# Side-chain swaps in an antibody Fv against an IscR-family regulator

The target was an IscR-family DNA-binding transcriptional regulator from the Terrabacteria group.

Target sequence: MTSEFSIAIHTLVFLNHKKDCQTSEKIAQNVCTNPVRIRKILTKLKKAGFVATKEGIDGGCHFIAEPDAVTLEMVAHALGETPVHVSKRTGSIDMDCQIASGMGDVMDDIYAQLNQACFERLSEMTITDIDALIFPNNVL

Starting Fv, numbered sequentially along each chain: VH: EVQLVESGGGLVQPGGSLRLSCAASGFTLSSSFMHWVRQAPGKGLEWVAYIYYPIDLTYYADSVKGRFTISADTSKNTAYLQMNSLRAEDTAVYYCARQELGKSRGGMDYWGQGTLVTVSS VL: DIQMTQSPSSLSASVGDRVTITCRASQSINKRFAWYQQKPGKAPKLLIYSANKLASGVPSRFSGSRSGTDFTLTISSLQPEDFATYYCQQWYGGLLTFGQGTKVEIK

Co-folded model of the target and the binder:
Amino acid sequence: MTSEFSIAIHTLVFLNHKKDCQTSEKIAQNVCTNPVRIRKILTKLKKAGFVATKEGIDGGCHFIAEPDAVTLEMVAHALGETPVHVSKRTGSIDMDCQIASGMGDVMDDIYAQLNQACFERLSEMTITDIDALIFPNNVL
Amino acid sequence: EVQLVESGGGLVQPGGSLRLSCAASGFTLSSSFMHWVRQAPGKGLEWVAYIYYPIDLTYYADSVKGRFTISADTSKNTAYLQMNSLRAEDTAVYYCARQELGKSRGGMDYWGQGTLVTVSS
Amino acid sequence: DIQMTQSPSSLSASVGDRVTITCRASQSINKRFAWYQQKPGKAPKLLIYSANKLASGVPSRFSGSRSGTDFTLTISSLQPEDFATYYCQQWYGGLLTFGQGTKVEIK
Repeated sequence: MTSEFSIAIHTLVFLNHKKDCQTSEKIAQNVCTNPVRIRKILTKLKKAGFVATKEGIDGGCHFIAEPDAVTLEMVAHALGETPVHVSKRTGSIDMDCQIASGMGDVMDDIYAQLNQACFERLSEMTITDIDALIFPNNVL
Repeated sequence: EVQLVESGGGLVQPGGSLRLSCAASGFTLSSSFMHWVRQAPGKGLEWVAYIYYPIDLTYYADSVKGRFTISADTSKNTAYLQMNSLRAEDTAVYYCARQELGKSRGGMDYWGQGTLVTVSS
Repeated sequence: DIQMTQSPSSLSASVGDRVTITCRASQSINKRFAWYQQKPGKAPKLLIYSANKLASGVPSRFSGSRSGTDFTLTISSLQPEDFATYYCQQWYGGLLTFGQGTKVEIK
């Protein structure tokens, strides 16, 4: 997980709460980051189908998905991120030693199991859930 | 108008394979979850799999995991279900269904007519 | 896995009756819940999504409610076209599960 994950979730909650279009400058102000970084993240969120842009004076970005249908797992997938960062494999498949040739696959499986467990937990949380933690009176 | 048309069902022996197609019109696959749901004769509904293409997200029911593969071809606006190592208990009518991600939408709001898969010796 | 226990499995009713079908989730699923109607030989039809929101084109005699993990489908005045099988469905987490179904038959 990188800071892009936090920034993307923050952006989606902000857009969902505001209901109208917001400029990347307004989003960046709320997130406390620069607008260029926000625009890069918005490109990924737009490709994922979570946000859309509107042209003109009142233009900007707005949230178009059902917030209770957008899980944190979906956000991670939109960014191309995995919860557990997989490091370079050790050993080599071409070696005669069973340890040296086999450990890469063993570690790949361990990382896959860890990432699966993390994704299962992330699939249980939605943008609606995060909004409700910020606004416990949830009048939405 | 939204339409979903399943095809590719038929009679197959245990251990065999089939590929089901779900041709979509009236919307793009890139905006929706596409589901496969099956119903054995005289039985209830069983969810099988879904794909959300824009982010390469797929999920499978435990009963089919490792044997079935869901995919999509956006150039043909078609979803597929590749079914391998078929068993008698896979005998069912297979429906494809759309679930929109957008606001004021929800659930599987459009379904195809179904295609029958029979797994029998 | 989240289990959906639907009750009753069947019921008999007359035109004009108020019909109530319940579905209980084995854990909290918030409002990630829907009701479907299916007539013999036909594909299912979405009735209610997000626990209590009426799908497009569905008559207002259908309504959905939630109390904790208990979900209820109500038909306020049963019509001849409402004799069908009804399924609840959850989509919490990454997996979807249907209830066993409730067959509503003519008395």

All structures and binding effects were computed rather than measured.

## Trial 1: VH I55N

VH I55N put an amide in place of a CDR-H2 isoleucine that lay against target A48, M74, H77 and A78. The swap was predicted to be highly detrimental to binding. No reliable pose emerged, possibly because polar asparagine suited this largely nonpolar patch poorly.

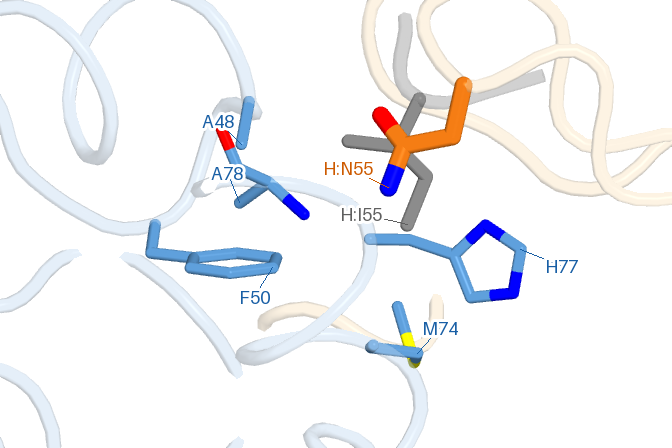
VH I55N overlaid on the earlier pose, with the old side chain gray, the new one orange, and target A48, M74, H77 and A78 blue. Here and below, any dashes link polar atoms that lie close in one sampled model; the text goes by what most predictions agree on, which may be fewer bonds.

## Trial 2: VH Y52L and VH K103R

VH Y52L replaced a CDR-H2 tyrosine that touched target M74 and hydrogen-bonded to the A48 backbone. VH K103R replaced a CDR-H3 lysine that lay along target F63, I64 and A65, bonding to the F63 backbone. With both in place, modelled binding was far worse. The complex could not be placed with confidence, and neither swap could yet be singled out.

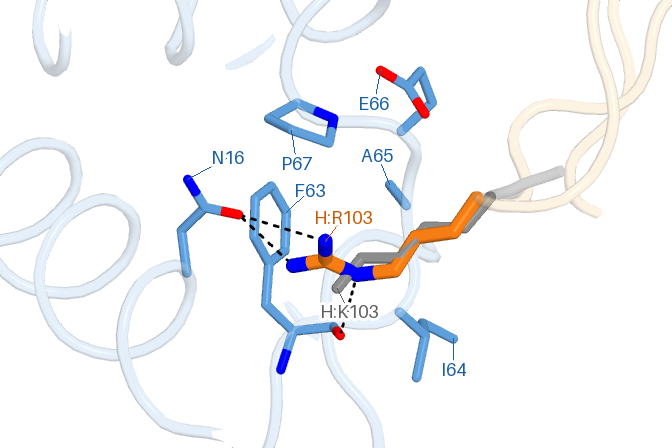
VH K103R beside target F63, I64 and A65.

## Trial 3: VH Y52L

VH Y52L alone removed the tyrosine that met target A48 and M74. Set against the incumbent, still the starting design, the variant was a much weaker predicted binder. Its pose was again uncertain. This swap sufficed for a large loss, probably because leucine lacked both the aromatic ring and the hydrogen-bonding hydroxyl.

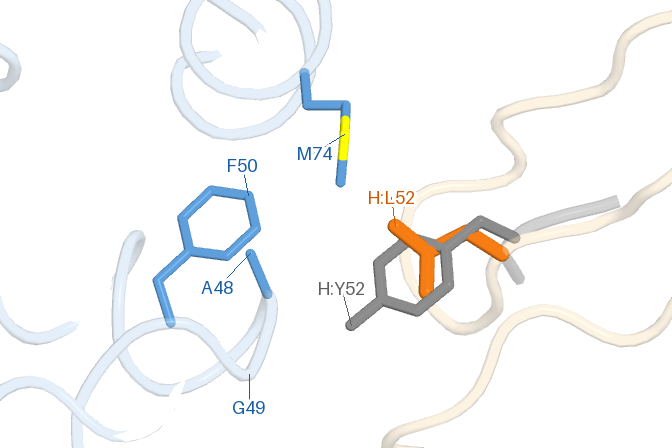
VH Y52L near target A48, G49, F50 and M74.

## Trial 4: VH L101F and VL G94E

VH L101F enlarged a CDR-H3 leucine that contacted target F50, A65 and A69 and shared a backbone hydrogen bond with E66. VL G94E altered a CDR-L3 glycine whose backbone bonded to target S123. Together they were predicted to harm binding severely.

The phenylalanine additionally reached target V70 and M74, while the E66 bond shifted to VH G102. The glutamate bonded to target Q116 and the E120 backbone but sat near E73. Charge repulsion or a displaced loop may have outweighed the added contacts.

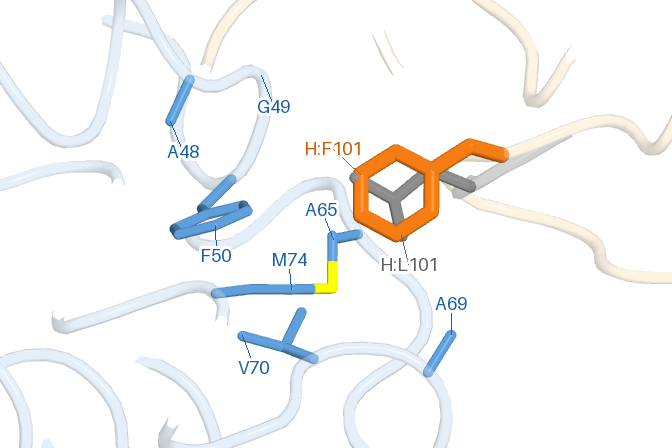
VH L101F among target F50, A65, A69, V70 and M74.

## Trial 5: VL G93Q

VL G93Q added a side chain to a CDR-L3 glycine that only grazed target S123 and E124. With it, the Fv was expected to bind worse. The glutamine rested on target E124, but VL R32 lost its salt bridge to target D129, apparently a poor exchange.

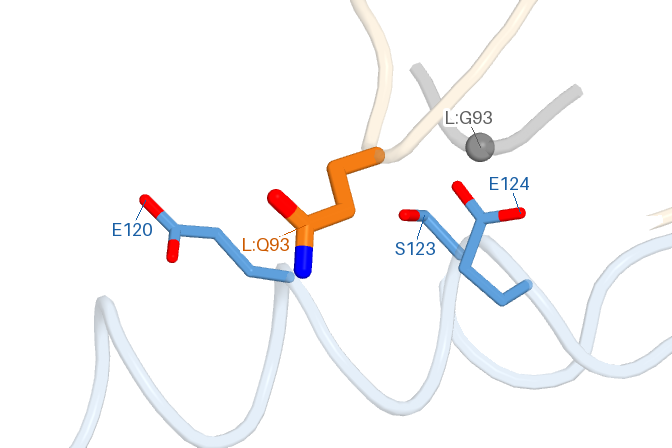
VL G93Q beside target E120, S123 and E124.

## Trial 6: VH K103G

VH K103G removed the side chain that ran along target F63, I64 and A65, near the like-charged K19. The variant was roughly equivalent to the incumbent in predicted binding and was not retained. Glycine merely brushed target I64 and E66. The lysine's contacts may have been worth little, or relief of repulsion may have offset their loss.

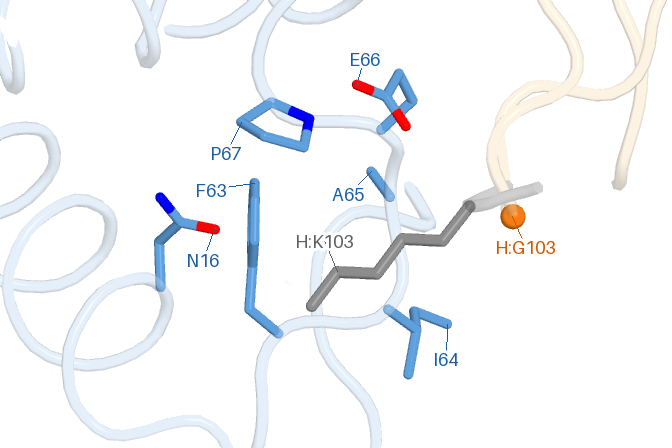
VH K103G beside target F63, I64, A65 and E66.

## Trial 7: VH L57A and VH L101I

VH L57A shortened a CDR-H2 leucine resting on target E73 and H77, while VH L101I reshaped the residue against target F50, A65 and A69. The pair was predicted to be strongly detrimental to binding. No dependable pose was obtained. Lost packing at VH 57 was one possible cause, but the swaps were not separated here.

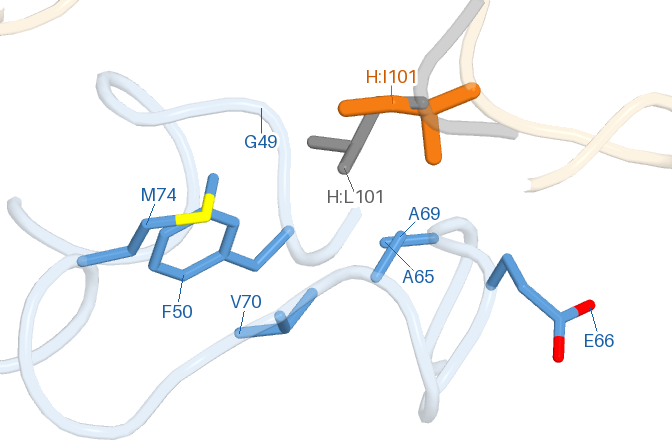
VH L101I overlaid on the earlier pose, near target F50, A65 and A69.

## Trial 8: VH L101I

VH L101I alone moved the branch point of the side chain facing target F50, A65 and A69. With this swap, modelled binding improved, and the variant became the incumbent.

Isoleucine kept target F50, A65 and the E66 backbone bond but no longer packed against A69. These contacts did not explain the gain, although branching nearer the backbone may have steadied the loop. The result pointed to VH L57A as the likely liability in trial 7.

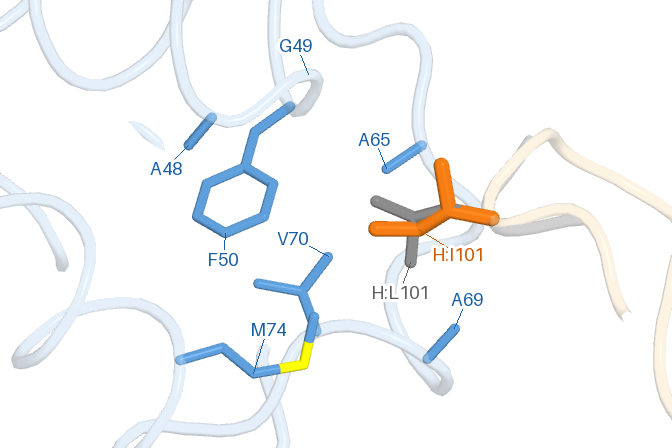
VH L101I among target F50, A65, A69 and M74.

## Trial 9: VH R105D and VL G94R

VH R105D reversed the charge of a CDR-H3 residue with no persistent target contact, and VL G94R replaced the glycine bonded to target S123. Against the incumbent, the variant was a far weaker predicted binder.

The aspartate scarcely reached target E66, whereas the new arginine formed a salt bridge with target E73 and contacted F119, E120 and S123. As in trial 4, the backbone bond to S123 disappeared, suggesting a need for glycine, though both trials included a second swap.

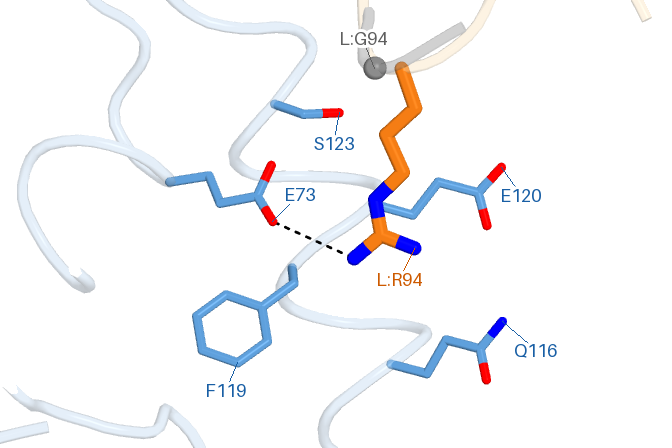
VL G94R near target E73, F119, E120 and S123.

## Trial 10: VH I101Y

VH I101Y replaced the isoleucine that met target F50, A65 and the E66 backbone. The swap was predicted to impair binding greatly. No convincing pose was found, and the ring was plausibly too bulky for the site, consistent with the earlier phenylalanine variant.

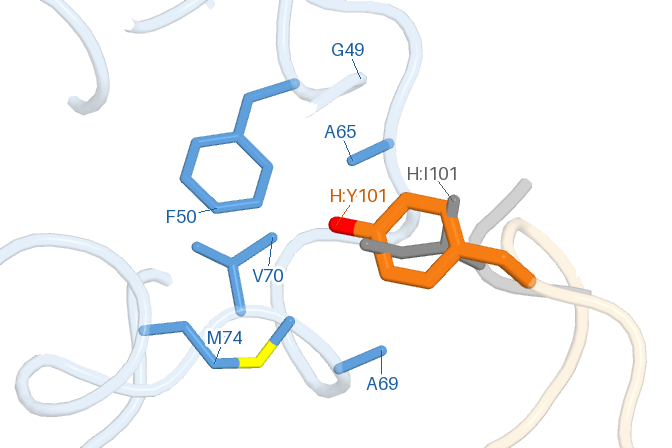
VH I101Y among target F50, A65, A69 and V70.

## Trial 11: VL G93H

VL G93H placed a ring where glycine had lightly touched target S123 and E124. The resulting Fv was expected to bind worse. Histidine packed against and hydrogen-bonded to both residues, but VL R32 lost its salt bridge to target D68 and its bonds to T126 and the E124 backbone. Like glutamine, histidine seemed to gain contacts at that arginine's expense.

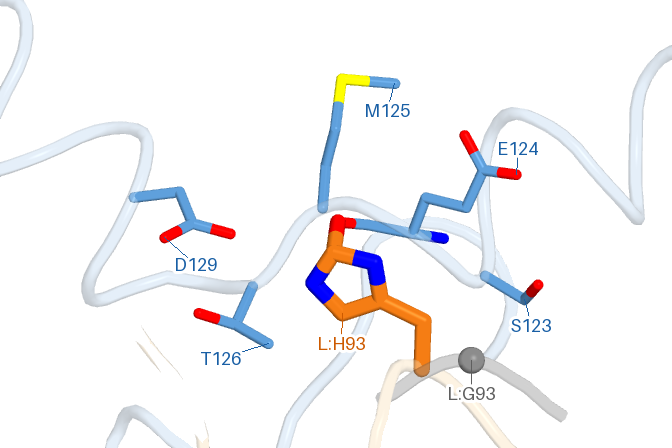
VL G93H beside target S123, E124 and T126.

## Trial 12: VH L57K and VH S104D

VH L57K replaced a leucine then resting on target H77, and VH S104D changed a CDR-H3 serine that skimmed target E66. The variant was a weaker predicted binder than the incumbent.

Lysine kept target H77 and formed a salt bridge with E73, while aspartate stayed at the margin of E66. VH K103 gained contacts, but VL R32 and VL G94 lost hydrogen bonds to target E124 and S123, respectively. Those losses, or the cost of desolvating new charges, may have dominated.

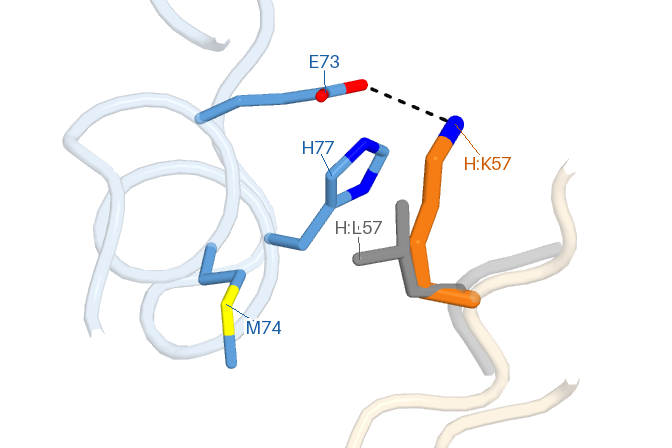
VH L57K beside target E73, M74 and H77.

## Trial 13: VH I55W and VH L57V

VH I55W enlarged the residue seated on target A48, M74, H77 and A78, while VH L57V shortened the leucine against H77. The combination was predicted to be very damaging to binding. It gave no trustworthy pose, leaving crowding by tryptophan and lost reach with valine as possible explanations.

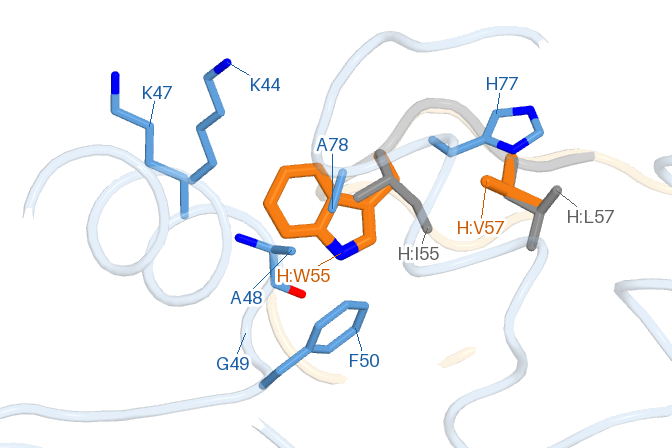
VH I55W and VH L57V overlaid on the earlier pose, near target A48, H77 and A78.

## Trial 14: VL N30K and VL W91R

VL N30K changed a CDR-L1 asparagine that hardly met target D129 in the incumbent. VL W91R replaced a CDR-L3 tryptophan that by then had no stable target contact. With both swaps, predicted binding improved, and they were carried forward alongside VH L101I.

The lysine formed a salt bridge with target D129, whereas VL R91 made no lasting contact. VH K103 also regained contacts with target F63, I64 and A65. Charge pairing offered the simplest explanation, although neither swap was tested alone.

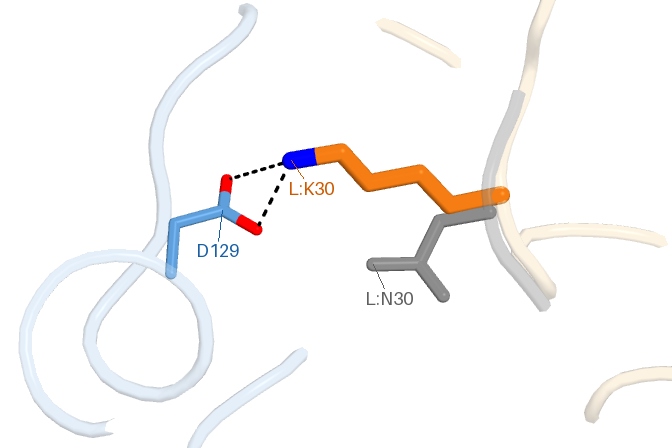
VL N30K beside target D129.

## Trial 15: VH L57F

VH L57F introduced a ring where leucine lay against target E73 and H77. Compared with the new incumbent, the variant was a much weaker binder in the model. Phenylalanine added target M74, and the VH I55 and D56 backbones bonded to target H77, but VL G94 lost its bond to target S123. The larger residue may have shifted the Fv unfavorably.

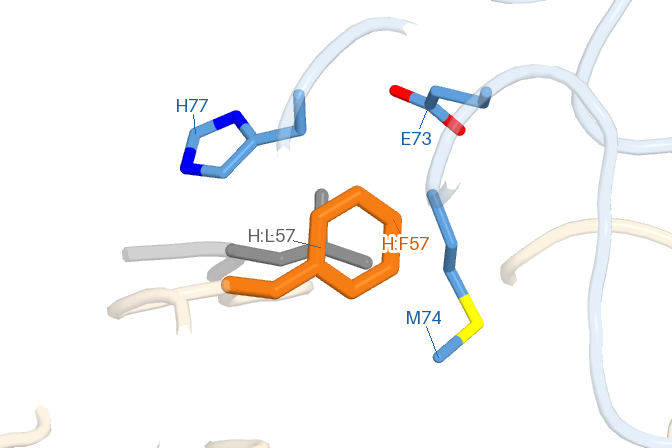
VH L57F beside target E73, M74 and H77.

## Trial 16: VH I101K

VH I101K put a charge where isoleucine met target F50 and A65 and bonded to E66. It was predicted to be highly detrimental to binding. Lysine packed only against target G49, the backbone bond vanished, and VH K103 lost its hold on target F63, I64 and A65. The nonpolar site probably could not accommodate the charge.

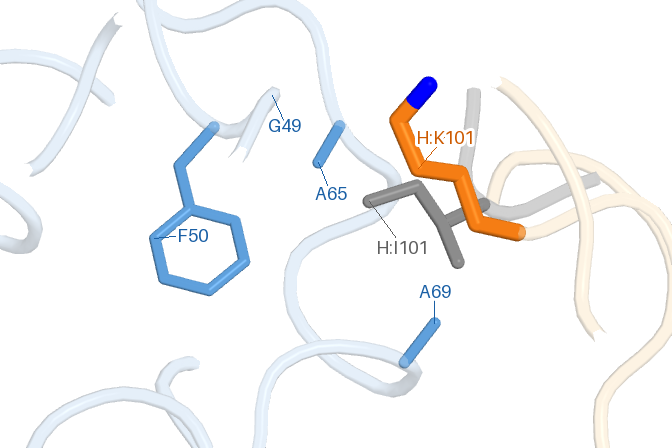
VH I101K near target G49, F50, A65 and A69.

## Trial 17: VH I55V

VH I55V trimmed a carbon from the side chain touching target A48, M74, H77 and A78. With valine, the Fv was expected to bind about the same, and the incumbent stood. Of those partners only M74 was lost, suggesting that a branched, nonpolar residue mattered more than that particular contact.

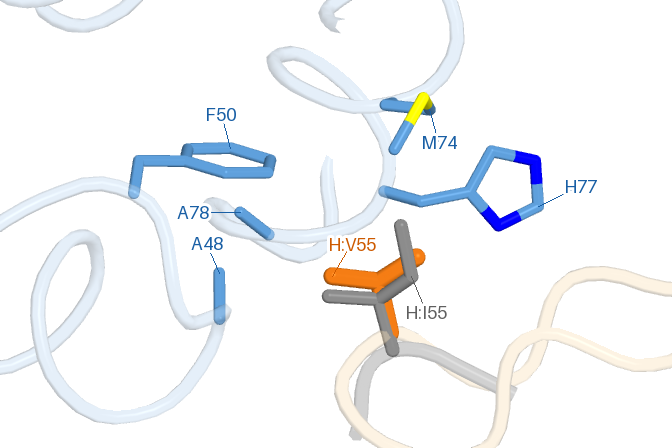
VH I55V among target A48, M74, H77 and A78.

## The final design and what the target favored

The best design was that of trial 14, carrying VH L101I, VL N30K and VL W91R. Its interface was modelled with confidence, and its predicted binding was far better than that of the starting Fv.

Final sequences: VH: EVQLVESGGGLVQPGGSLRLSCAASGFTLSSSFMHWVRQAPGKGLEWVAYIYYPIDLTYYADSVKGRFTISADTSKNTAYLQMNSLRAEDTAVYYCARQEIGKSRGGMDYWGQGTLVTVSS VL: DIQMTQSPSSLSASVGDRVTITCRASQSIKKRFAWYQQKPGKAPKLLIYSANKLASGVPSRFSGSRSGTDFTLTISSLQPEDFATYYCQQRYGGLLTFGQGTKVEIK

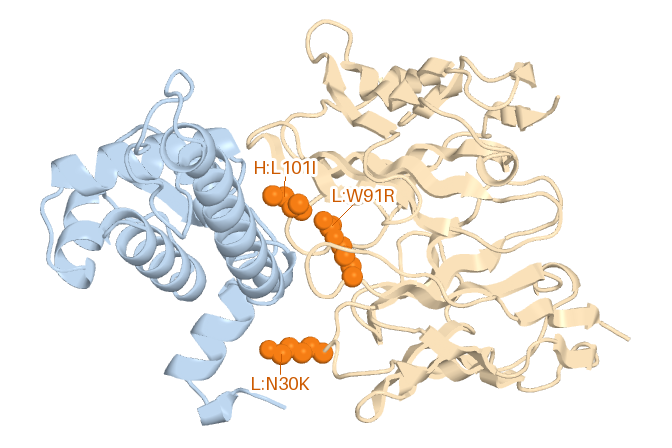
The final complex, with the target pale blue, the binder pale orange and the side chains that differ from the start as orange spheres.

The predictions favored medium-sized aliphatic residues at the core of the interface: isoleucine at VH 101 against target F50 and A65, isoleucine or valine at VH 55 against target A48, H77 and A78, and leucine at VH 57 against target E73 and H77. They also favored keeping VH Y52, which combined packing with a hydrogen bond to the target backbone, whereas the VH K103 side chain appeared dispensable. VH F33, P54 and Y59 and VL Y92 made contacts but were never varied.

Around target D68 and D129, the models favored positive charge, supplied by VL R32 and VL K30, the latter tested only together with VL R91. Glycine was preferred at VL 93 and, less certainly, at VL 94.

The predictions argued against aromatic or charged residues at VH 57 and 101, asparagine at VH 55, and probably tryptophan at VH 55 or truncation at VH 57. New contacts repeatedly failed to improve predicted binding when the existing bonds of VL R32 or VL G94 were lost.